Scientist: The target is an AH domain-containing protein from Gongylonema pulchrum, possibly just one domain of it: MAMSKVFAVHFHEMNEAQKGLAESLYQLSLKENSLSVECAPNCDSLRSVAHNGELLERALSFFLSSLATLSEKTIEDTMLTIHNHDQARLEYDVHRNEAASLQQSGASPEILAAAEARCRQYKEKYEQLKADVKASFLFQAHFLQFANGAIVVKLRLLKENRLKVMRKQLLLLHNALSAYFSGGLSLKL

The starting design is a 67-residue minibinder: MSFFKSFKLSKESFKSMNTRVIIIIIFNAKNEEEQKELAKELLEVAKENGDKKKIRLAKVFLFVLED

The two are predicted to dock like this:
């Protein structure tokens, strides 16, 4: 996750640099008419890539913020559920102590059986709540793991695709400039 | 090398991590005993730093892992 945050900062810096390059190339093309036909599509392509990068940067930031909020809510909800389990345990303790007291005082078999049945009922209740707390927390931890893995994969794919697009655009610009500047000298081949 | 084998947690590591990352690390520990040890270390570090969020997280893990 720290690597995802570091990537987002560098991705922003790369987008800002790419916008700067596109603007510089556009200003150059305004000062040199023979370049404007060759350079304008490359400048537009660079601006489009930078704009799409900004949109993706915002979406990534929002998604990471949403995961942080979810983890905090998960902890808070689990603590509330643990509180409910603790209350159910206290109820069980009351009925356990009641059953022990009735046995010690020599209560009838029918009274003891009823007290023991209540004790078992409340024990099953709190044990079920404990199982529910565990299952709920583990499910949410699984979701966080899945979401984190998915964003790491998307970040890697984004980086690879962005670099491929930039390389293609810079090669197109290079070829256009080379053809223009070399057209009277070497391109008769 | 697996993330768990190369990752030896120190007090400084837990101090700088957010709770989302800590949840994932502890959840992916090798076994339940290691998860308990990590939760105990988290509790100790969080108490030293007065970090209430991490104290709560450590308590949740210790509860969930308790038999």
């Amino acid at each position: 996750m720290a690597m995802s945050k570091v990537f987002a900062v560098h991705f922003h810096e790369m987008n800002e640099a790419q916008k700067g390059l596109a603007e510089s190339l556009y200003q150059l093309s305004l000062k040199e008419n023979s370049l404007s036909v060759e350079c304008a599509p490359n400048c537009d392509s660079l601006r489009s890539v930078a704009h799409n990068g900004e949109l993706l940067e915002r979406a990534l930031s929002f998604f990471l913020s949403s995961l942080a909020t979810l983890s905090e809510k998960t902890i808070e909800d689990t603590m509330l559920t643990i509180h409910n389990h603790d209350q159910a345990r206290l109820e069980y303790d009351v009925h356990r102590n009641e059953a022990a007291s009735l046995q010690q005082s020599g209560a009838s078999p029918e009274i003891l059986a009823a007290a023991e049945a209540r004790c078992r009922q409340y024990k099953e209740k709190y044990e079920q709540l404990k199982a529910d707390v565990k299952a709920s927390f583990l499910f949410q931890a699984h979701f966080l793991q899945f979401a984190n893995g998915a964003i790491v994969v998307k970040l890697r794919l984004l980086k690879e695709n962005r670099l491929k697009v930039m390389r293609k655009q810079l090669l197109l610009l290079h070829n256009a400039l080379s053809a223009y500047f070399s057209g009277g000298l070497s391109l008769k081949l | 090398m697996s993330f768990f084998k190369s990752f030896k947690l120190s007090k400084e590591s837990f101090k700088s991590m957010n709770t989302r990352v800590i949840i994932i690390i502890i959840f992916n520990a090798k076994n339940e005993e290691e998860q308990k040890e990590l939760a105990k270390e988290l509790l100790e570090v969080a108490k030293e730093n007065g970090d209430k969020k991490k104290i709560r997280l450590a308590k949740v893990f210790l509860f969930v892992l308790e038999d």

How does it sit?

Colleague: All structures and outcomes here are model predictions, untested by experiment. The binder lays its second and fourth helices against the target's helices. From the second, Ile23 and Phe27 cover target Ala141, while Thr19 and Asn28 hydrogen-bond to target Ser71 and Gln145. From the fourth, Leu57, Val60, Phe61 and Val64 line a hydrophobic stretch around target Ile75, Met79 and Phe137.

Scientist: Binder Lys53 forms a salt bridge with target Glu72, and Leu57 rests on target Ile75. Quick check on K53R with L57F: predicted gain, loss or wash?

Colleague: A loss, with no reliable placement of the binder. Arginine keeps the charge, so the bulky ring may be the problem, but the edits aren't separated.

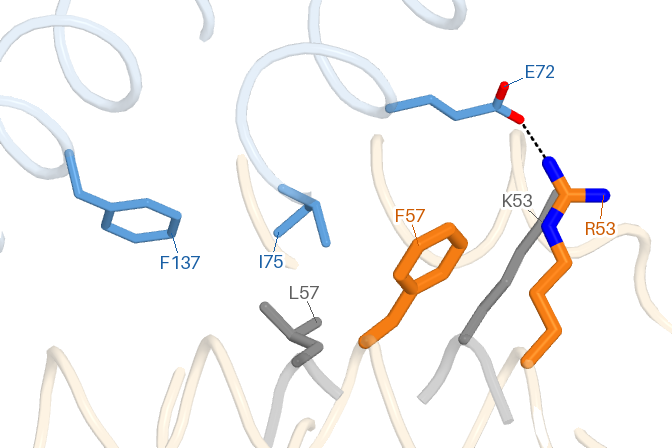
L57F and K53R near target Glu72, Ile75 and Phe137, with old side chains gray, new ones orange and target residues blue. Dashes in these pictures mark polar contacts in a single prediction; a bond that most other predictions lack is treated as absent in the text.

Scientist: Binder Asp67 has a backbone hydrogen bond with target Lys130. Does D67G with K53W, at the salt bridge, give better predicted affinity than the working design?

Colleague: No, poorer, and the pose is uncertain. Removing charges that complement target Glu72 and Lys130 could explain it.

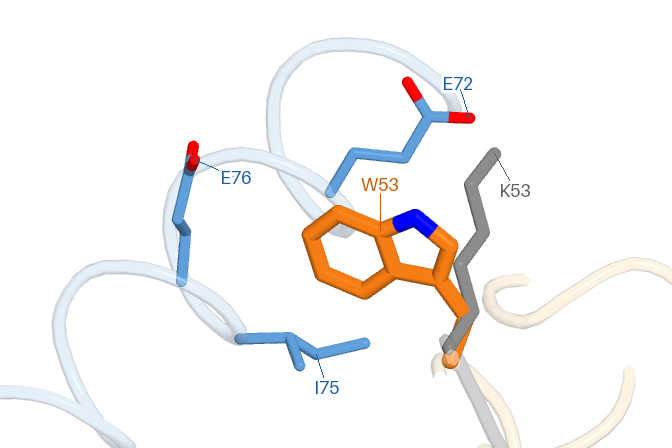
K53W beside target Glu72, Ile75 and Glu76.

Scientist: Binder Val21 has no consistent partner. Tell me if V21E compromises predicted binding.

Colleague: No, it's intact. The glutamate touches target Ala2, apparently too peripheral to matter. We keep valine.

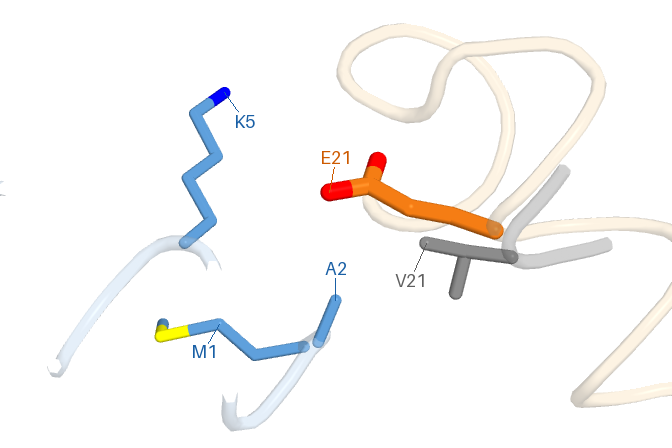
V21E near target Met1, Ala2 and Lys5.

Scientist: Binder Phe63 sits against target Ile82, His85, Lys130 and Val133, and Glu66 grazes that lysine. Does F63Y with E66R improve modelled affinity?

Colleague: No, it drops, and the docking is unclear. The hydroxyl may suit that patch poorly, or arginine may repel target Lys130.

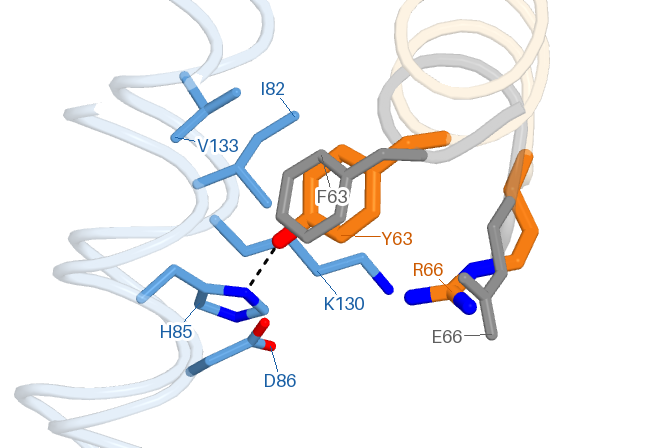
F63Y and E66R with target Ile82, His85, Asp86, Lys130 and Val133.

Scientist: Binder Val64 meets target Lys134, Phe137 and Leu138. Pair V64L with L57F, over target Ile75: predicted gain, loss or wash?

Colleague: A loss, without a dependable pose. Both edits add bulk, so crowding is plausible.

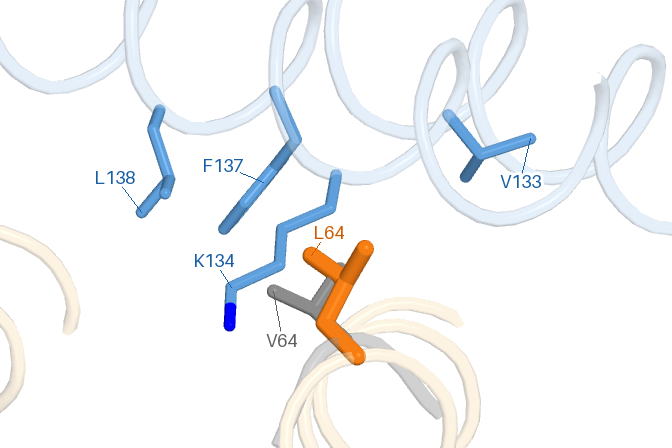
V64L by target Val133, Lys134, Phe137 and Leu138, with the variant overlaid on the earlier design's pose.

Scientist: Binder Arg20 lies against target Leu67, and Phe63 covers the patch around target Ile82. Does R20M with F63A give better predicted affinity?

Colleague: No, poorer, with no settled binding mode. Losing the ring's broad contact is a likely cause, though methionine could contribute.

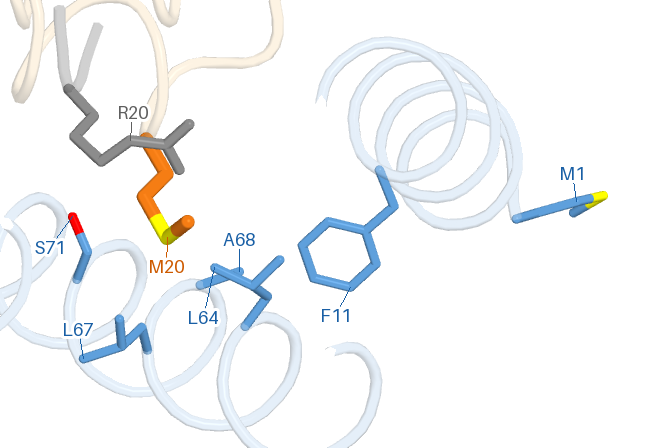
R20M among target Met1, Phe11, Leu64, Leu67, Ala68 and Ser71.

Scientist: Tell me if L57M alone, replacing the leucine on target Ile75, compromises predicted binding.

Colleague: Yes, it does, and the placement becomes unreliable. Methionine is hydrophobic and similar in size, so leucine's branched shape probably matters. The starting design remains our working design.

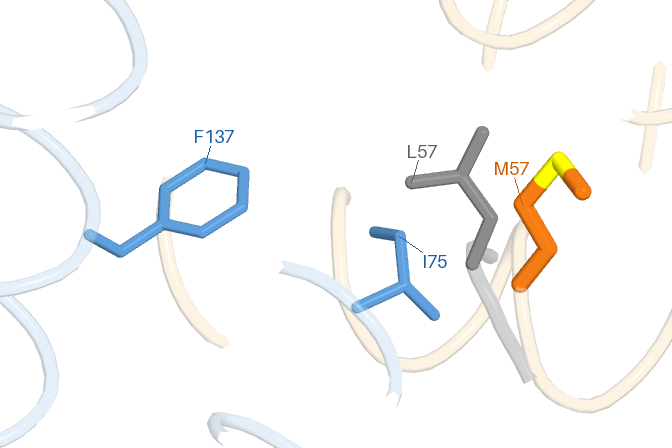
L57M beside target Ile75 and Phe137.

Scientist: Binder Arg56 leans on target Met79. Does R56K improve computed affinity?

Colleague: Yes, it improves. Lysine keeps that contact and adds a salt bridge to target Glu76, perhaps because its shorter chain positions the charge better. R56K joins the working design.

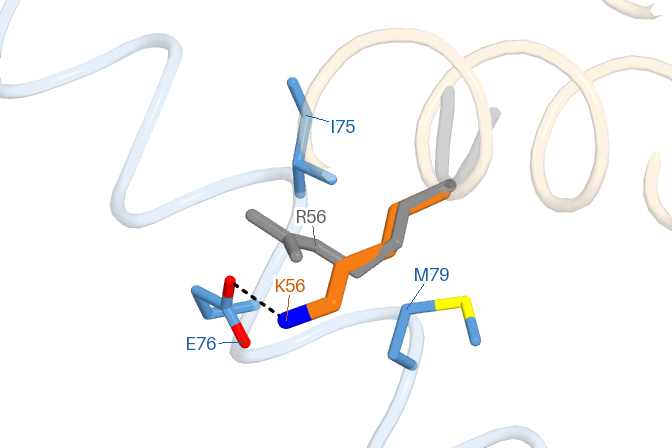
R56K with target Ile75, Glu76 and Met79.

Scientist: Binder Arg20 now also hydrogen-bonds to target Asn148, and Val60 touches target Thr78, Met79 and Phe137. R20E with V60I: predicted gain, loss or wash?

Colleague: A large gain, and both carry forward. Ile60 additionally reaches target Ile75 and Ile82. Glu20 meets target Ala68 and makes a backbone hydrogen bond with target Ser71. Binder Lys53 and Lys56 pick up target Ile75, and Leu57 gains target Phe137, though Lys56 loses packing against target Glu76. Snugger hydrophobic packing may help, but neither edit can claim the credit alone.

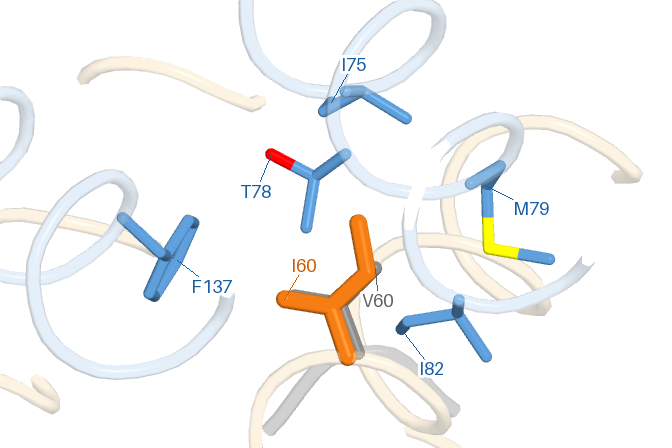
V60I among target Ile75, Thr78, Met79, Ile82 and Phe137.

Scientist: Binder Phe27 spans target Leu138, Ala141, His142 and Gln145. Does F27L give better predicted affinity than the working design?

Colleague: Yes, better, so it stays. Leucine gives up target Leu138, and binder Glu66 loses a salt bridge to target Lys130. Those changes don't explain the gain; perhaps the smaller side chain seats more easily.

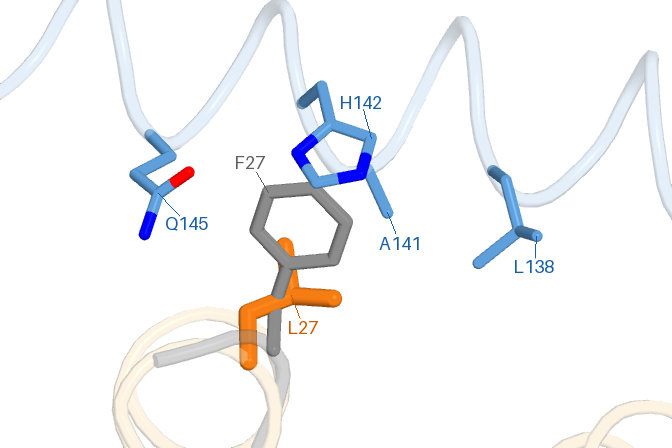
F27L facing target Leu138, Ala141, His142 and Gln145.

Scientist: Binder Lys53 pairs with target Glu72, and Ile60 contacts target Ile75, Thr78, Met79 and Phe137. Tell me if K53Q with I60V compromises predicted binding.

Colleague: No, it holds about level. Glutamine hydrogen-bonds to target Glu72 and Glu76, while valine loses target Ile75. The effects may cancel, or both may be small, so isoleucine doesn't look indispensable. Neither edit is kept.

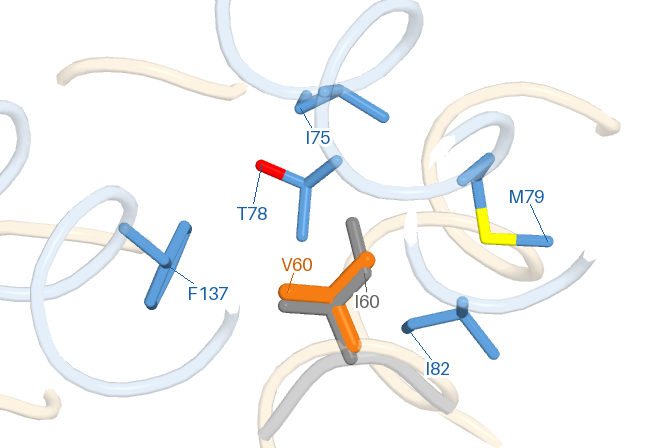
I60V with target Ile75, Thr78, Met79, Ile82 and Phe137.

Scientist: Binder Leu57 and Ile60 both touch target Ile75 and Phe137. Does L57E with I60F improve modelled affinity?

Colleague: No, it drops sharply, leaving no trustworthy pose. A charge on a greasy surface and a ring in a tight space could each be responsible.

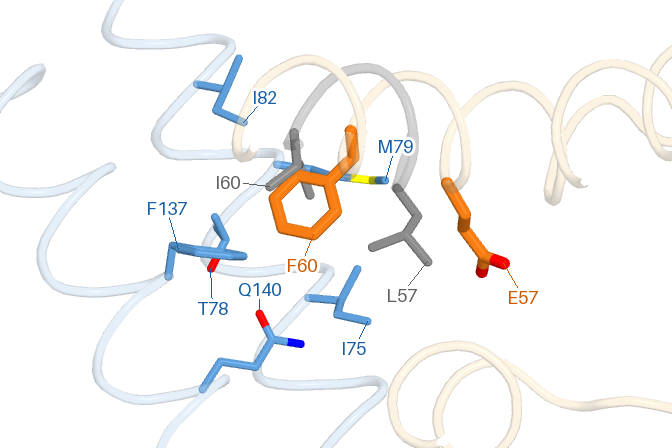
I60F and L57E near target Ile75, Thr78, Met79, Ile82, Phe137 and Gln140.

Scientist: Binder Glu20 sits by target Ala68 and Ser71, and Ile24 against target Leu144, Gln145 and Asn148. E20W with I24S: predicted gain, loss or wash?

Colleague: A gain, and both enter the working design. Tryptophan spreads across target Leu64, Leu67, Ala68, Ser71, Leu144 and Asn148. Serine hydrogen-bonds to that asparagine and may make room for the ring, which takes over target Leu144 from binder Ile23 and the replaced isoleucine.

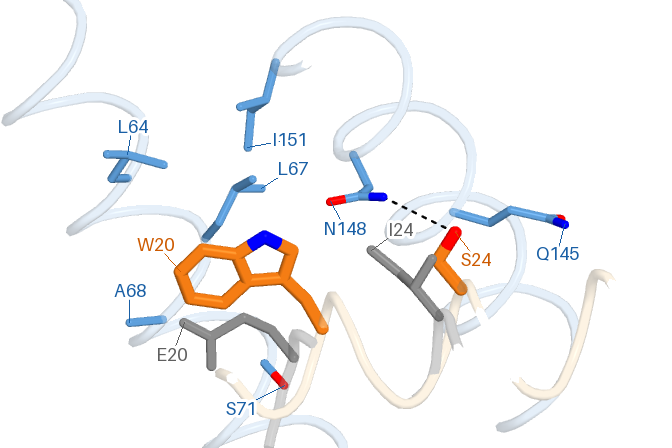
E20W and I24S with target Leu64, Leu67, Ala68, Ser71, Gln145, Asn148 and Ile151.

Scientist: Take that broadly packed Trp20, and binder Lys53 on target Glu72 and Ile75. Does W20E with K53M give better predicted affinity?

Colleague: No, about equal, so nothing changes. Glutamate covers less surface but regains the backbone bond with target Ser71, and binder Ser24 loses its hydrogen bond. Methionine trades the salt bridge for contact with target Glu76. Unless it is compensating, tryptophan may matter less than its footprint suggests.

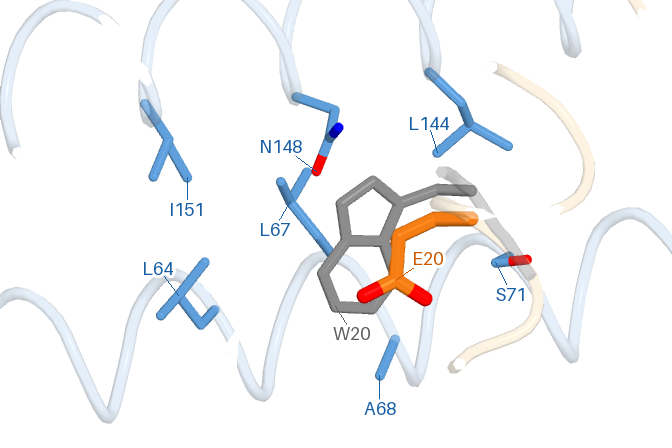
W20E among target Leu64, Leu67, Ala68, Ser71, Leu144, Asn148 and Ile151.

Scientist: Binder Leu57 and Val64 flank target Phe137, also touching target Ile75 and Leu138 respectively. Tell me if L57R with V64L compromises predicted binding.

Colleague: Yes, severely. The binder shifts: Arg57 hydrogen-bonds to target Ser71, displacing binder Thr19, and Trp20 moves from target Leu67 toward target Phe137. Leu64 swaps target Leu138 for Val133. A long, charged side chain probably fits this hydrophobic stretch badly, though Leu64 may share the blame.

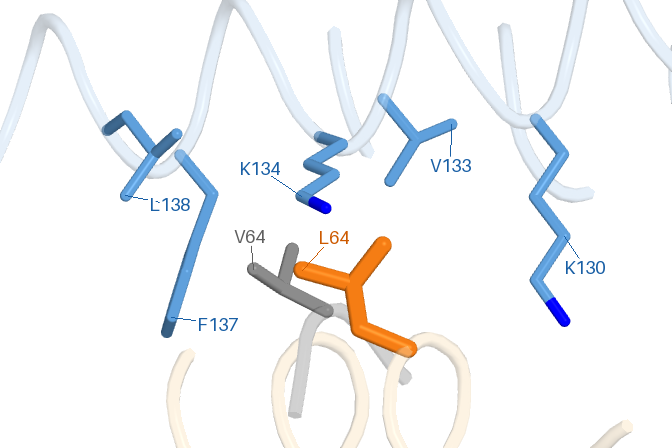
V64L beside target Lys130, Val133, Lys134, Phe137 and Leu138.

Scientist: Binder Val21 now brushes target Ala2 and Asn148. Does V21E improve computed affinity in this setting?

Colleague: No, it's steady, and valine stays. Glutamate hydrogen-bonds to target Ser4, and binder Ser16 and Trp20 gain bonds to target Lys5 and Asn148, while Lys53 leaves target Ile75. Exposed hydrogen bonds may do little more than replace bonds to water.

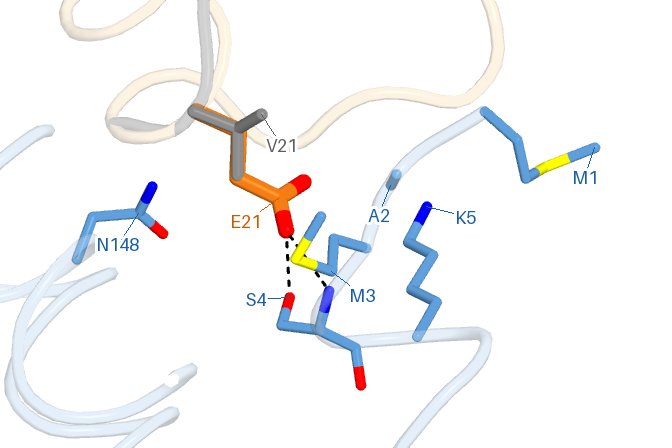
V21E with target Met1, Ala2, Met3, Ser4, Lys5 and Asn148.

Scientist: What about V21L at that rim position, with V64L against target Lys134, Phe137 and Leu138: predicted gain, loss or wash?

Colleague: A loss. Leu21 only skims target Asn148, and Leu64 again trades target Leu138 for Val133. Binder Ser24 loses target Asn148, and Glu66 its backbone bond with target Lys134. Every variant containing V64L fares worse, which points to leucine's size, though that edit never appears alone.

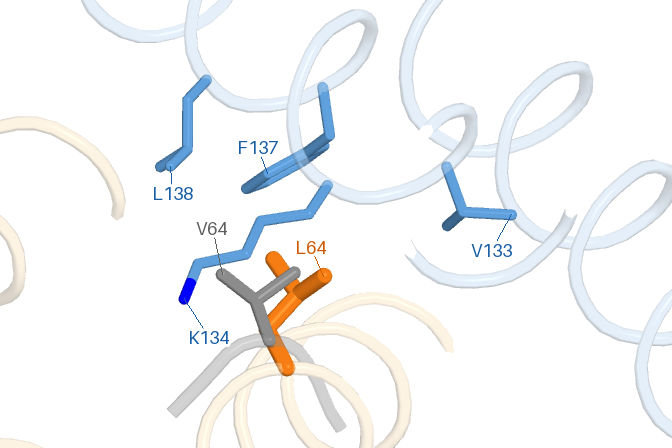
V64L near target Val133, Lys134, Phe137 and Leu138.

Scientist: Binder Ile23 rests on target Ala141. Does I23Q give better predicted affinity than the working design?

Colleague: No, far poorer. Glutamine still touches the alanine, but binder Trp20 loses target Leu67 and Leu144, and Ser24 loses its hydrogen bond. A polar amide in this hydrophobic spot probably unsettles its neighbors.

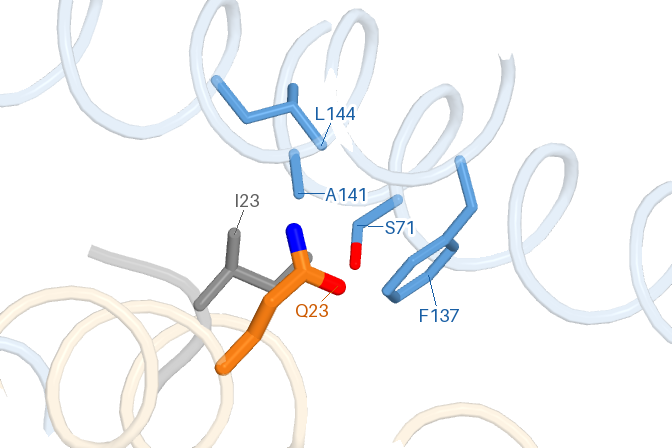
I23Q among target Ser71, Phe137, Ala141 and Leu144.

Scientist: Which design comes out best overall?

Colleague: The one carrying R20W, I24S, F27L, R56K and V60I, with a confidently modelled interface and far better predicted binding than the start: MSFFKSFKLSKESFKSMNTWVIISIILNAKNEEEQKELAKELLEVAKENGDKKKIKLAKIFLFVLED

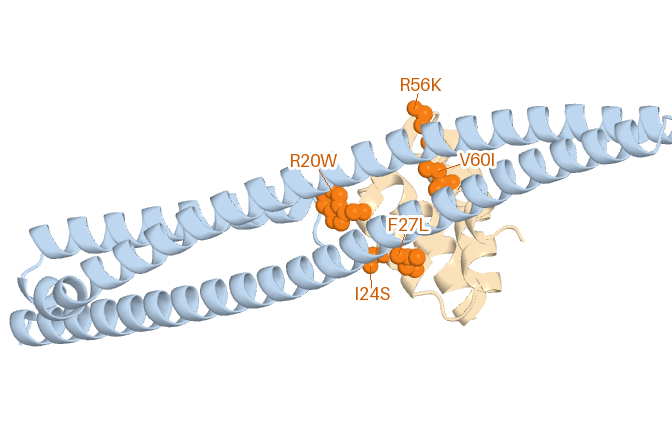
The final complex, with the target pale blue, the binder pale orange and side chains that differ from the start as orange spheres.

Scientist: So what does this target want from a binder?

Colleague: The predictions favor a closely fitted aliphatic core: binder Ile23 on target Ala141, Leu57 and isoleucine or valine at 60 against target Ile75 and Phe137, and Val64 by target Leu138. Leucine beats phenylalanine at binder position 27, and lysine beats arginine at 56, near target Glu76. Binder Phe63 looks worth keeping over target Ile82, though it only changes in paired edits.

The edges seem more forgiving. Beside binder Ser24, tryptophan or glutamate can serve at 20, and in paired edits glutamine or methionine can stand in at 53. Extra hydrogen bonds from binder position 21 bring no predicted benefit. Binder Thr19 and Asn28 supply polar contacts and Phe61 meets target Phe137, but none is varied.

The predictions argue most directly against glutamine at binder position 23 and methionine at 57. Paired edits also caution against charge or a ring at 57, a ring at 60 and leucine at 64.